Client: A lysine on one of the target's helices stands out, offering its charge to a binder aspartate and its stem to leucines. The target is a bacterial 5'-deoxynucleotidase: MKEKQSKKTNSYNFMAFLSRLKYINRWSLMKNTCTENIAEHSLQVAMIAHILAVIKNKYFNGNVNAERCALLALYHDASETITGDLPTPIKYFNHEMREVFKNIENKANEKIISMLPEDLQDVYRDIFTQNDGEEWILVKAADKISAYIKCIEEEKSGNNEFKEAKKSLYSHISKLGLSEVDFFMEKFVPGFYLSLDELK

My starting design is a 75-residue minibinder: GSSDDDDSDVTPEERAELEREVEAVVRKLREKLKDNPELARQLIFSLRGIFEYLGDDIELIRSQMRAFIRFAEAQ

Predicted structure:
């Protein structure tokens, strides 16, 4: 069906389409005690990426744009409105699969961007397509930290399903070689083991 | 921006054929992954979403289908 989407002169569907991130659950192959959708995941990644940048700049002689880190993180999974949340082992099964998903993500991003007025599209293309640089490195680290935090939360709820994921994520995070990440893991992560009454 | 749907438009006949190919792949994924139905559901959900929104790029859809079938056959 040819879609006469958002190019109609009176409205644009970009924001309504992205709002659907809240209907896409993460970790769908795992037994979850509490669901996590992509919208709330993206918010957490944005907050973590921002504080990693602040830590890097304040304590480790960095000059990273912290606001850019948060912005990139908010939109980093936007293409999942189209593709769903496919597990990493599927996306990296072999070279062919990696290339196919790279192309799919690019096309999905362009489809979503096309739901904006033409004059706004380059701004969001810039945001959706950044995949390098110091800011992006921190976004990727924050994404792994967010996943690690999910594993902690499920473990606290008595769910052993995430035990191996937790060990694997910890290993990857520890090997990033980023002082701001090590600082976050040491100084902020312990709080996730505490109950609300223990957070002072 | 992206002109909505014009110079590269898939004909109704081409889209109907592609849809039949997608549904044949859906059946094959269910069969090959019958011991892991949640994985099959995830792949099917993704394939259908990609077809729904990106289906005017026939080669993209076919390349996804080939890759998914190879993945399922290796399981």
């Amino acid at each position: 069906m040819k879609e006469k989407q958002s190019k109609k002169t009176n409205s644009y569907n970009f924001m309504a389409f992205l709002s659907r991130l809240k209907y896409i659950n993460r970790w769908s192959l795992m037994k979850n005690t509490c669901t996590e959708n992509i919208a709330e995941h993206s918010l957490q990644v944005a907050m973590i990426a921002h504080i990693l940048a602040v830590i890097k700049n304040k304590y480790f002689n960095g000059n990273v744009n912290a606001e850019r880190c948060a912005l990139l993180a908010l939109y980093h999974d936007a293409s999942e409105t189209i593709t769903g949340d496919l597990p990493t082992p599927i996306k990296y099964f072999n070279h062919e699969m990696r290339e196919v998903f790279k192309n799919i993500e690019n096309k999905a991003n362009e489809k979503i961007i096309s739901m904006l007025p033409e004059d706004l599209q380059d701004v969001y293309r810039d945001i959706f397509t950044q995949n390098d640089g110091e800011e992006w490195i921190l976004v990727k680290a924050a994404d792994k930290i967010s996943a690690y935090i999910k594993c902690i939360e499920e473990e606290k709820s008595g769910n052993n399903e995430f035990k191996e994921a937790k060990k694997s994520l910890y290993s990857h995070i520890s090997k990033l070689g980023l002082s701001e990440v090590d600082f976050f893991m040491e100084k902020f992560v312990p709080g996730f083991y505490l109950s609300l009454d223990e957070l002072k | 921006g992206s002109s909505d749907d014009d110079d590269s438009d898939v004909t109704p006949e081409e889209r109907a054929e592609l849809e039949r190919e997608v549904e044949a792949v859906v059946r094959k994924l269910r069969e090959k992954l019958k011991d892991n139905p949640e994985l099959a559901r995830q792949l099917i959900f993704s394939l259908r979403g990609i077809f729904e929104y990106l289906g005017d790029d026939i080669e993209l859809i076919r390349s996804q289908m080939r890759a998914f079938i190879r993945f399922a056959e290796a399981q």

Consultant: That is the target's Lys107. Every structure and outcome here is a computational prediction, with no measurement behind it.

Client: Does the binder bind better with glycine 49 to asparagine?

Consultant: Yes, better, by prediction. Glycine, in helix 2, only grazes the target's Ile82. Asparagine rests against it and hydrogen-bonds to the backbone of Thr81 and Ile82, probably satisfying polar groups that glycine cannot reach. This mutant becomes the incumbent.

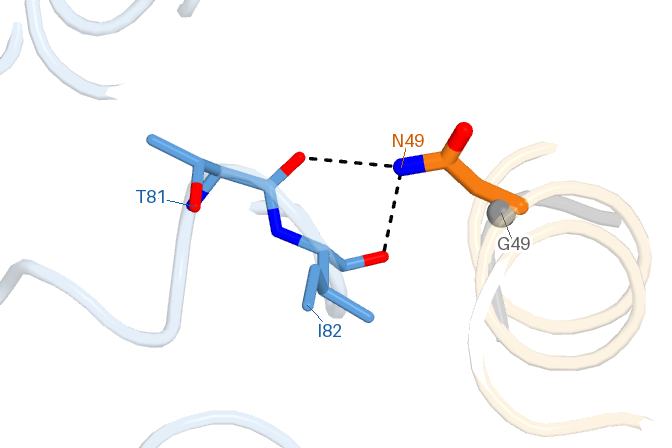
Glycine 49 to asparagine beside Thr81 and Ile82, with the old side chain gray, the new orange and target residues blue. The close-ups each come from a single predicted structure, whose polar contacts are dashed; the discussion ignores those that don't recur across predictions.

Client: After arginine 70 to glutamine, does it bind more or less avidly?

Consultant: Apparently neither, in the model. This helix 3 position trades a salt bridge with the target's Glu96 for hydrogen bonds to Asn94 and Glu96, which seem to compensate. Arginine stays.

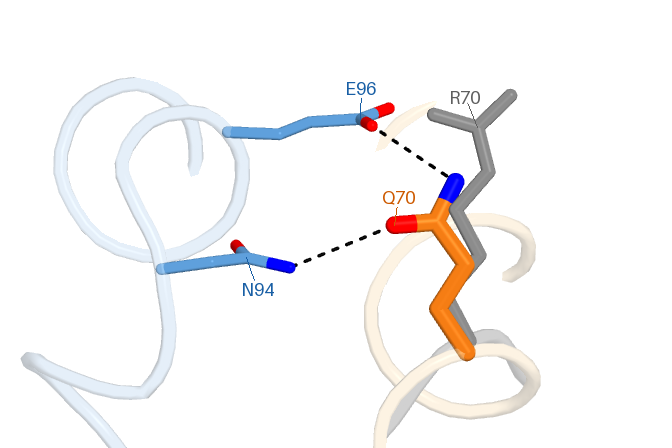
Arginine 70 to glutamine, with target Asn94 and Glu96.

Client: How does leucine 54 to isoleucine stack up against the incumbent?

Consultant: Roughly level, as computed. In helix 2, leucine touches the target's Ile82, Lys107, Ala108 and Lys111; isoleucine touches Ile104 and Lys107. Either greasy shape appears to serve, and leucine remains.

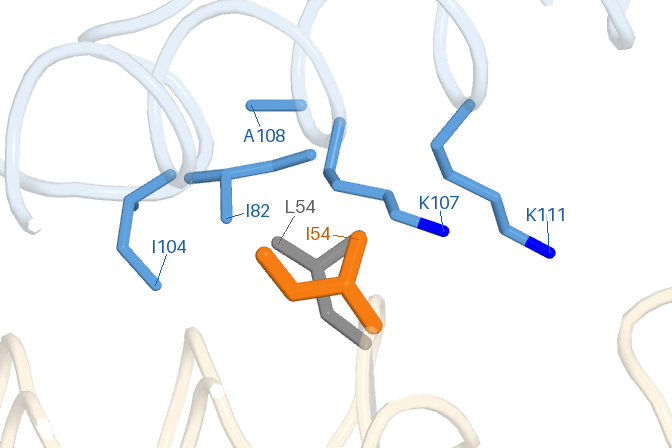
Leucine 54 to isoleucine, with target Ile82, Ile104, Lys107, Ala108 and Lys111.

Client: Is binding better with valine 10 to phenylalanine?

Consultant: No, it is predicted to be worse. Neither residue makes lasting contact with the target from this loop, so the contacts leave the loss unexplained.

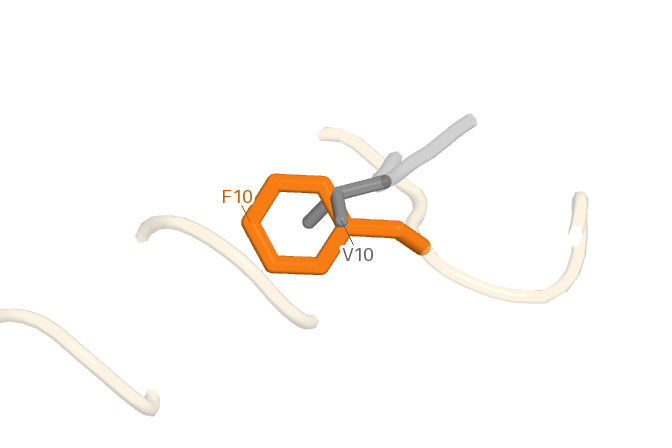
Valine 10 to phenylalanine, the old binder overlaid on the new pose, with no target residue near enough to draw.

Client: Does isoleucine 50 to histidine make binding more or less avid?

Consultant: Predicted binding looks unchanged. Isoleucine, in helix 2, lies against the target's Ile82, Thr83 and Ile104. The more polar histidine keeps only Ile104, though the binder's Ser46 picks up Thr83, perhaps compensating. The incumbent stands.

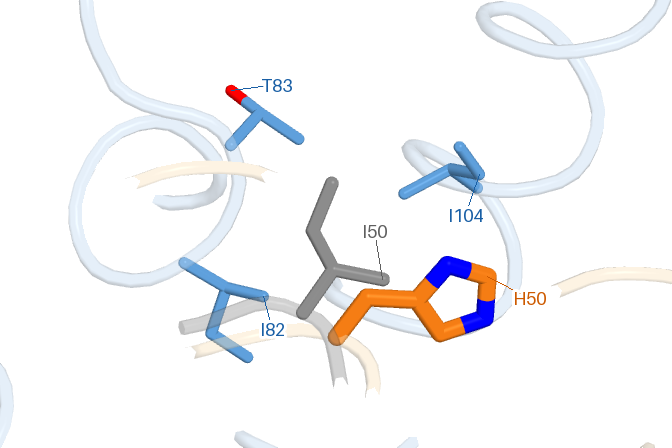
Isoleucine 50 to histidine, with target Ile82, Thr83 and Ile104.

Client: Where does asparagine 49 to histidine stand?

Consultant: About level with the incumbent in the predictions. Histidine preserves the hydrogen bonds to the target's Thr81 and Ile82 backbone and still leans on Ile82, suggesting that those interactions matter more than which residue supplies them. Asparagine stays.

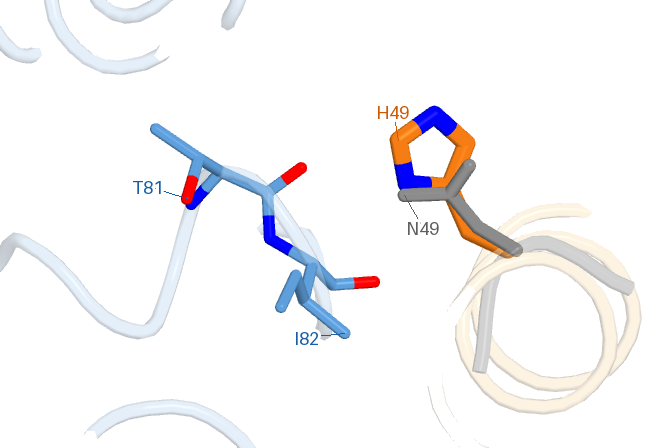
Asparagine 49 to histidine, with target Thr81 and Ile82.

Client: Does leucine 54 to arginine improve binding?

Consultant: No, the prediction is far worse. Arginine gains a salt bridge with the target's Glu110 and a hydrogen bond to the Lys107 backbone. But it abandons Ile82, Ala108 and Lys111 and brings positive charge close to Lys107. Since isoleucine also sheds those contacts harmlessly, the charge is the likelier culprit.

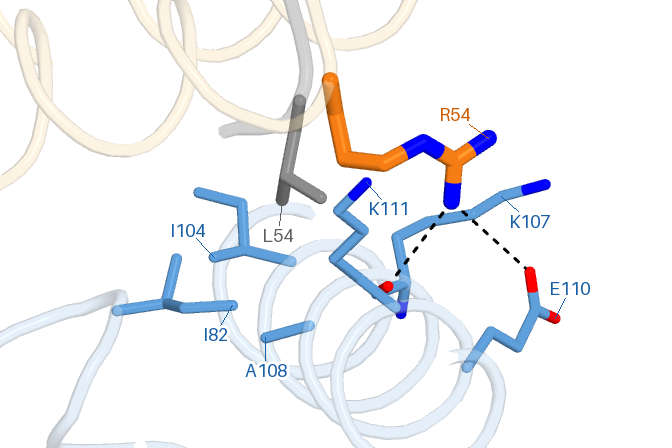
Leucine 54 to arginine, with target Ile82, Ile104, Lys107, Ala108, Glu110 and Lys111.

Client: More avid or less after alanine 67 to threonine?

Consultant: Neither, the model suggests. Alanine, in helix 3, meets the target's Glu96 and Met97, and threonine adds Val100. There seems to be room for the extra bulk but no reward, so alanine remains.

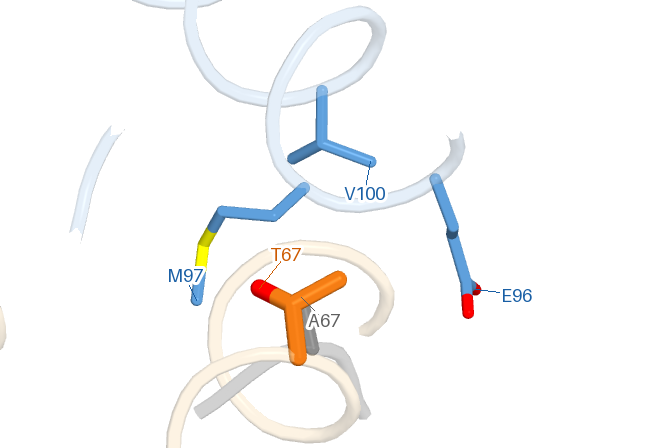
Alanine 67 to threonine, with target Glu96, Met97 and Val100.

Client: How does phenylalanine 71 to alanine compare?

Consultant: It is computed to be roughly even. The helix 3 ring touches the target's Ile90 and Phe93, while alanine reaches only Ile90. That aromatic pairing apparently contributes little, though the incumbent keeps it.

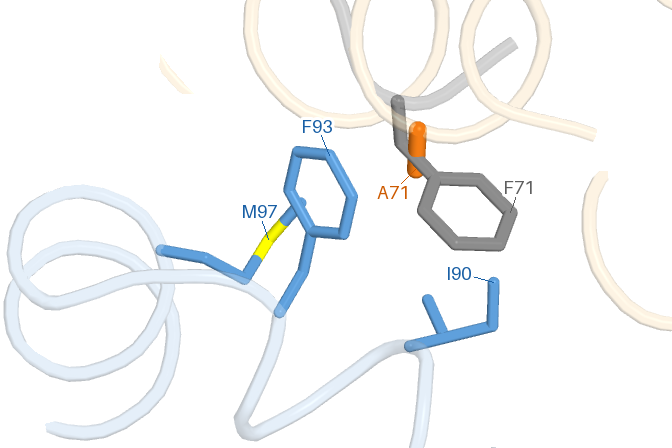
Phenylalanine 71 to alanine, with target Ile90, Phe93 and Met97.

Client: Does it bind better with leucine 60 to lysine?

Consultant: No, far worse, according to the model. From helix 3, leucine nestles against the target's Asn103, Ile104 and Lys107. Lysine loses Ile104, and the binder's Asn49 and Ile50 lose contacts too. A charged side chain is probably a poor cover for that hydrophobic spot.

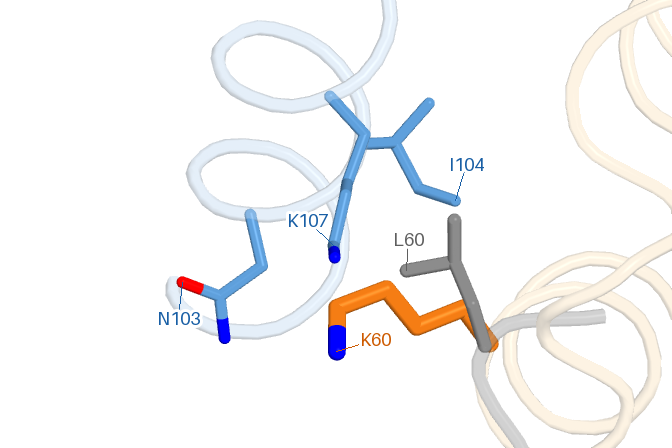
Leucine 60 to lysine, with target Asn103, Ile104 and Lys107.

Client: And after leucine 43 to lysine, is binding more or less avid?

Consultant: Much less avid, the predictions say. Leucine, in helix 2, rests on the target's Ile90. Lysine instead forms a salt bridge and a backbone hydrogen bond with Asp85, and the binder shifts position. The polar gains seemingly cannot repay the disturbed hydrophobic fit.

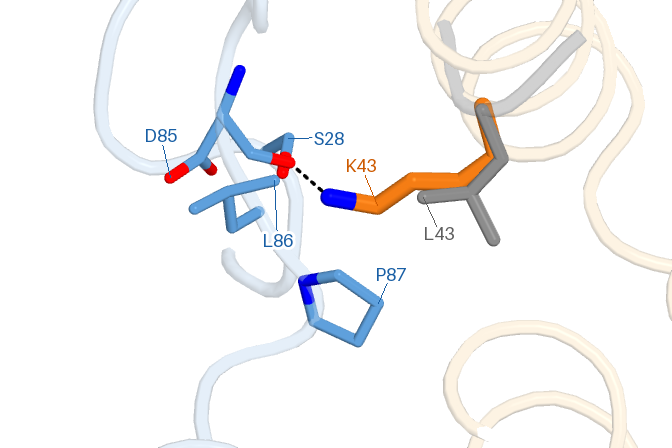
Leucine 43 to lysine, the old binder overlaid on the new pose, with target Ser28, Asp85, Leu86 and Pro87.

Client: How does leucine 60 to asparagine fare against the incumbent?

Consultant: Far behind it in predicted binding. Asparagine hydrogen-bonds to the target's Asn103 but gives up leucine's close fit, including Ile104 and Lys107. It is neutral, so charge alone cannot account for this position's sensitivity.

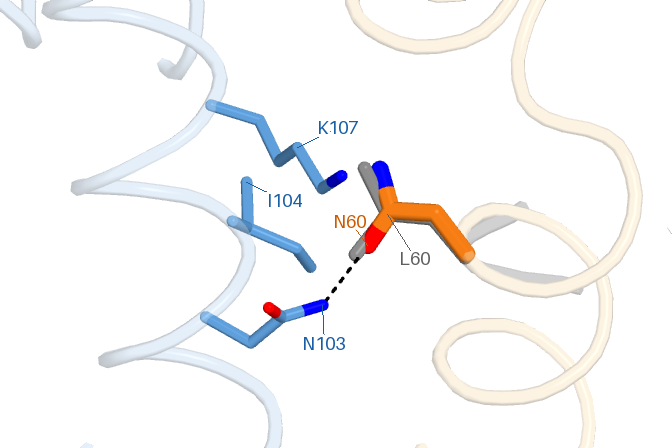
Leucine 60 to asparagine, with target Asn103, Ile104 and Lys107.

Client: Is binding better with glutamate 38 to aspartate?

Consultant: No, about the same, as modelled. Glutamate, in helix 2, lies against the target's Leu29; the shorter aspartate just brushes Ser28. The binder's Gln42 gains a hydrogen bond to the target's Asp85 backbone, without evident benefit. The incumbent holds.

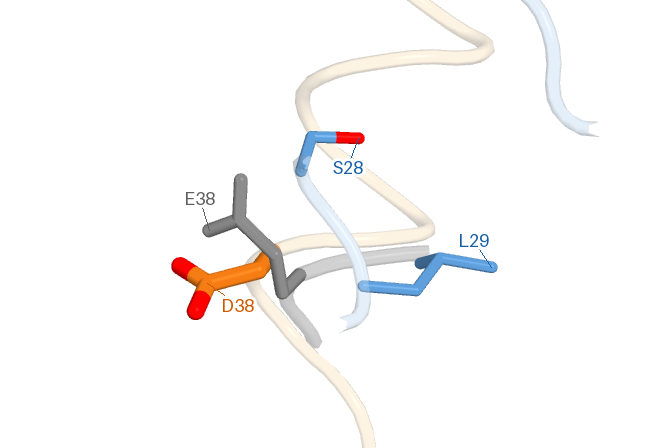
Glutamate 38 to aspartate, with target Ser28 and Leu29.

Client: Does leucine 60 to tyrosine bind more or less avidly?

Consultant: Far less avidly, by prediction. The bulky ring retains only the target's Lys107. Like lysine and asparagine, it loses Ile104 and loosens the binder's Ile50 from the target's Ile82, so leucine's compact nonpolar shape probably helps seat both helices.

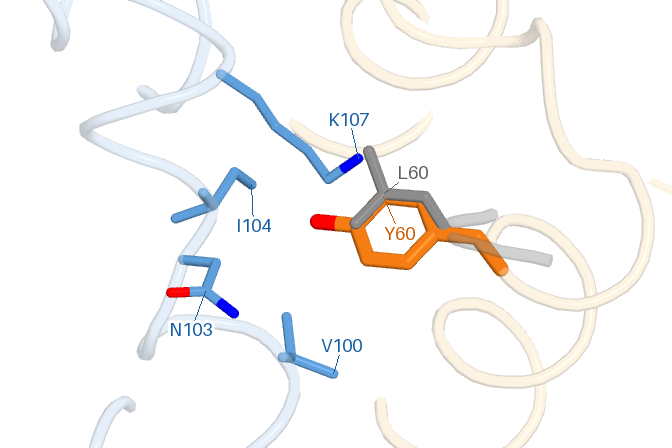
Leucine 60 to tyrosine, with target Val100, Asn103, Ile104 and Lys107.

Client: How does leucine 39 to asparagine stack up?

Consultant: Roughly level, the model says. This helix 2 leucine contacts the target's Leu29 and Ile90, which asparagine hardly reaches. These hydrophobic contacts look dispensable, but with nothing gained, leucine stays.

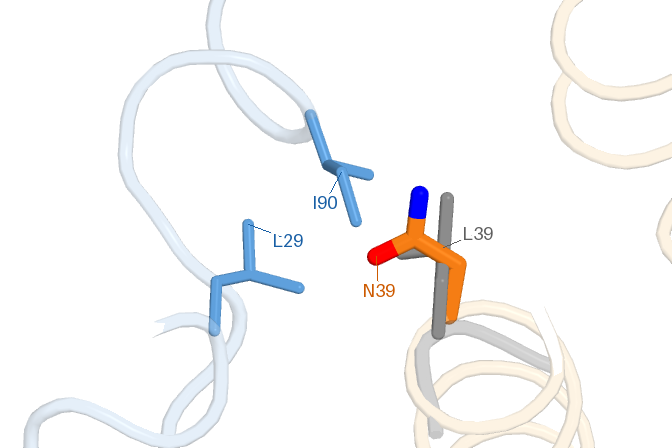
Leucine 39 to asparagine, with target Leu29 and Ile90.

Client: Does aspartate 5 to isoleucine give better binding?

Consultant: No, it is predicted to be about the same. Neither side chain engages the target consistently from this loop. The binder's Gln42 again reaches the target's Asp85 backbone, and the incumbent is unchanged.

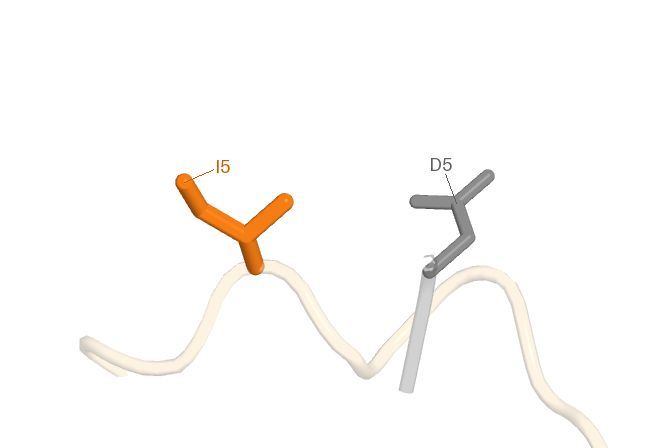
Aspartate 5 to isoleucine, the old binder overlaid on the new pose, with no target residue near enough to draw.

Client: After glutamate 38 to alanine, is the binder more or less avid?

Consultant: More avid, it seems from the predictions, and this becomes the incumbent. Alanine only skims the target's Leu29, where glutamate rested. The binder's Gln42 gains contacts with the target's Asp85 and Leu86, and its Leu54 reaches Ile104. Aspartate gave the same Gln42 contacts without improvement, so removing an acid beside nonpolar Leu29, or alanine's liking for helices, may explain more.

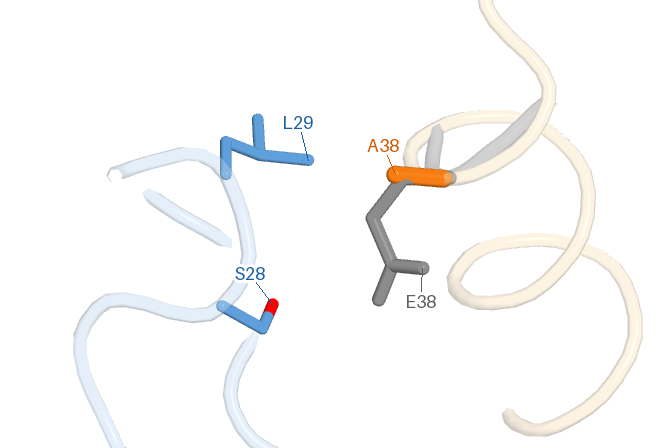
Glutamate 38 to alanine, with target Ser28 and Leu29.

Client: Which design is best overall?

Consultant: The one carrying glycine 49 to asparagine and glutamate 38 to alanine. It is predicted to bind better than the start, with a confidently modelled interface: GSSDDDDSDVTPEERAELEREVEAVVRKLREKLKDNPALARQLIFSLRNIFEYLGDDIELIRSQMRAFIRFAEAQ

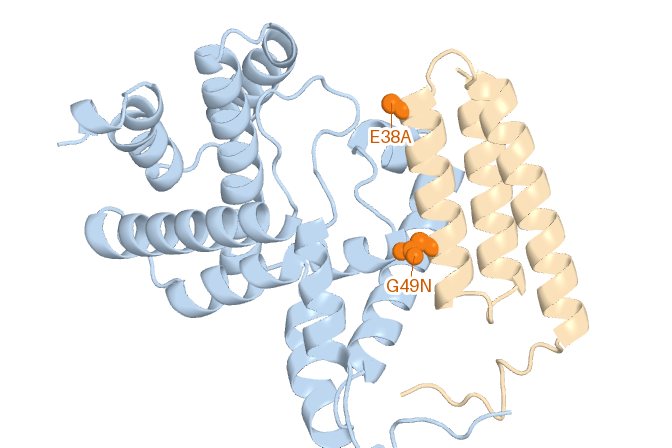
The final complex, target pale blue and binder pale orange, with side chains that differ from the start as orange spheres.

Client: What does this target want from a binder?

Consultant: The predictions favor nonpolar side chains at the sensitive positions: leucine at 60 against the target's Ile104, leucine at 43 against Ile90, and leucine or isoleucine at 54 beside Lys107. They also favor a hydrogen-bonding residue at 49, asparagine or histidine, for the target's Thr81 and Ile82 backbone, and alanine over an acid at 38. Binder positions 39, 50, 67, 70 and 71 tolerate the single mutations tried. The predictions argue against phenylalanine at 10, polar or bulky replacements at 60, and positive charge at 43 or 54, even when it brings a new salt bridge.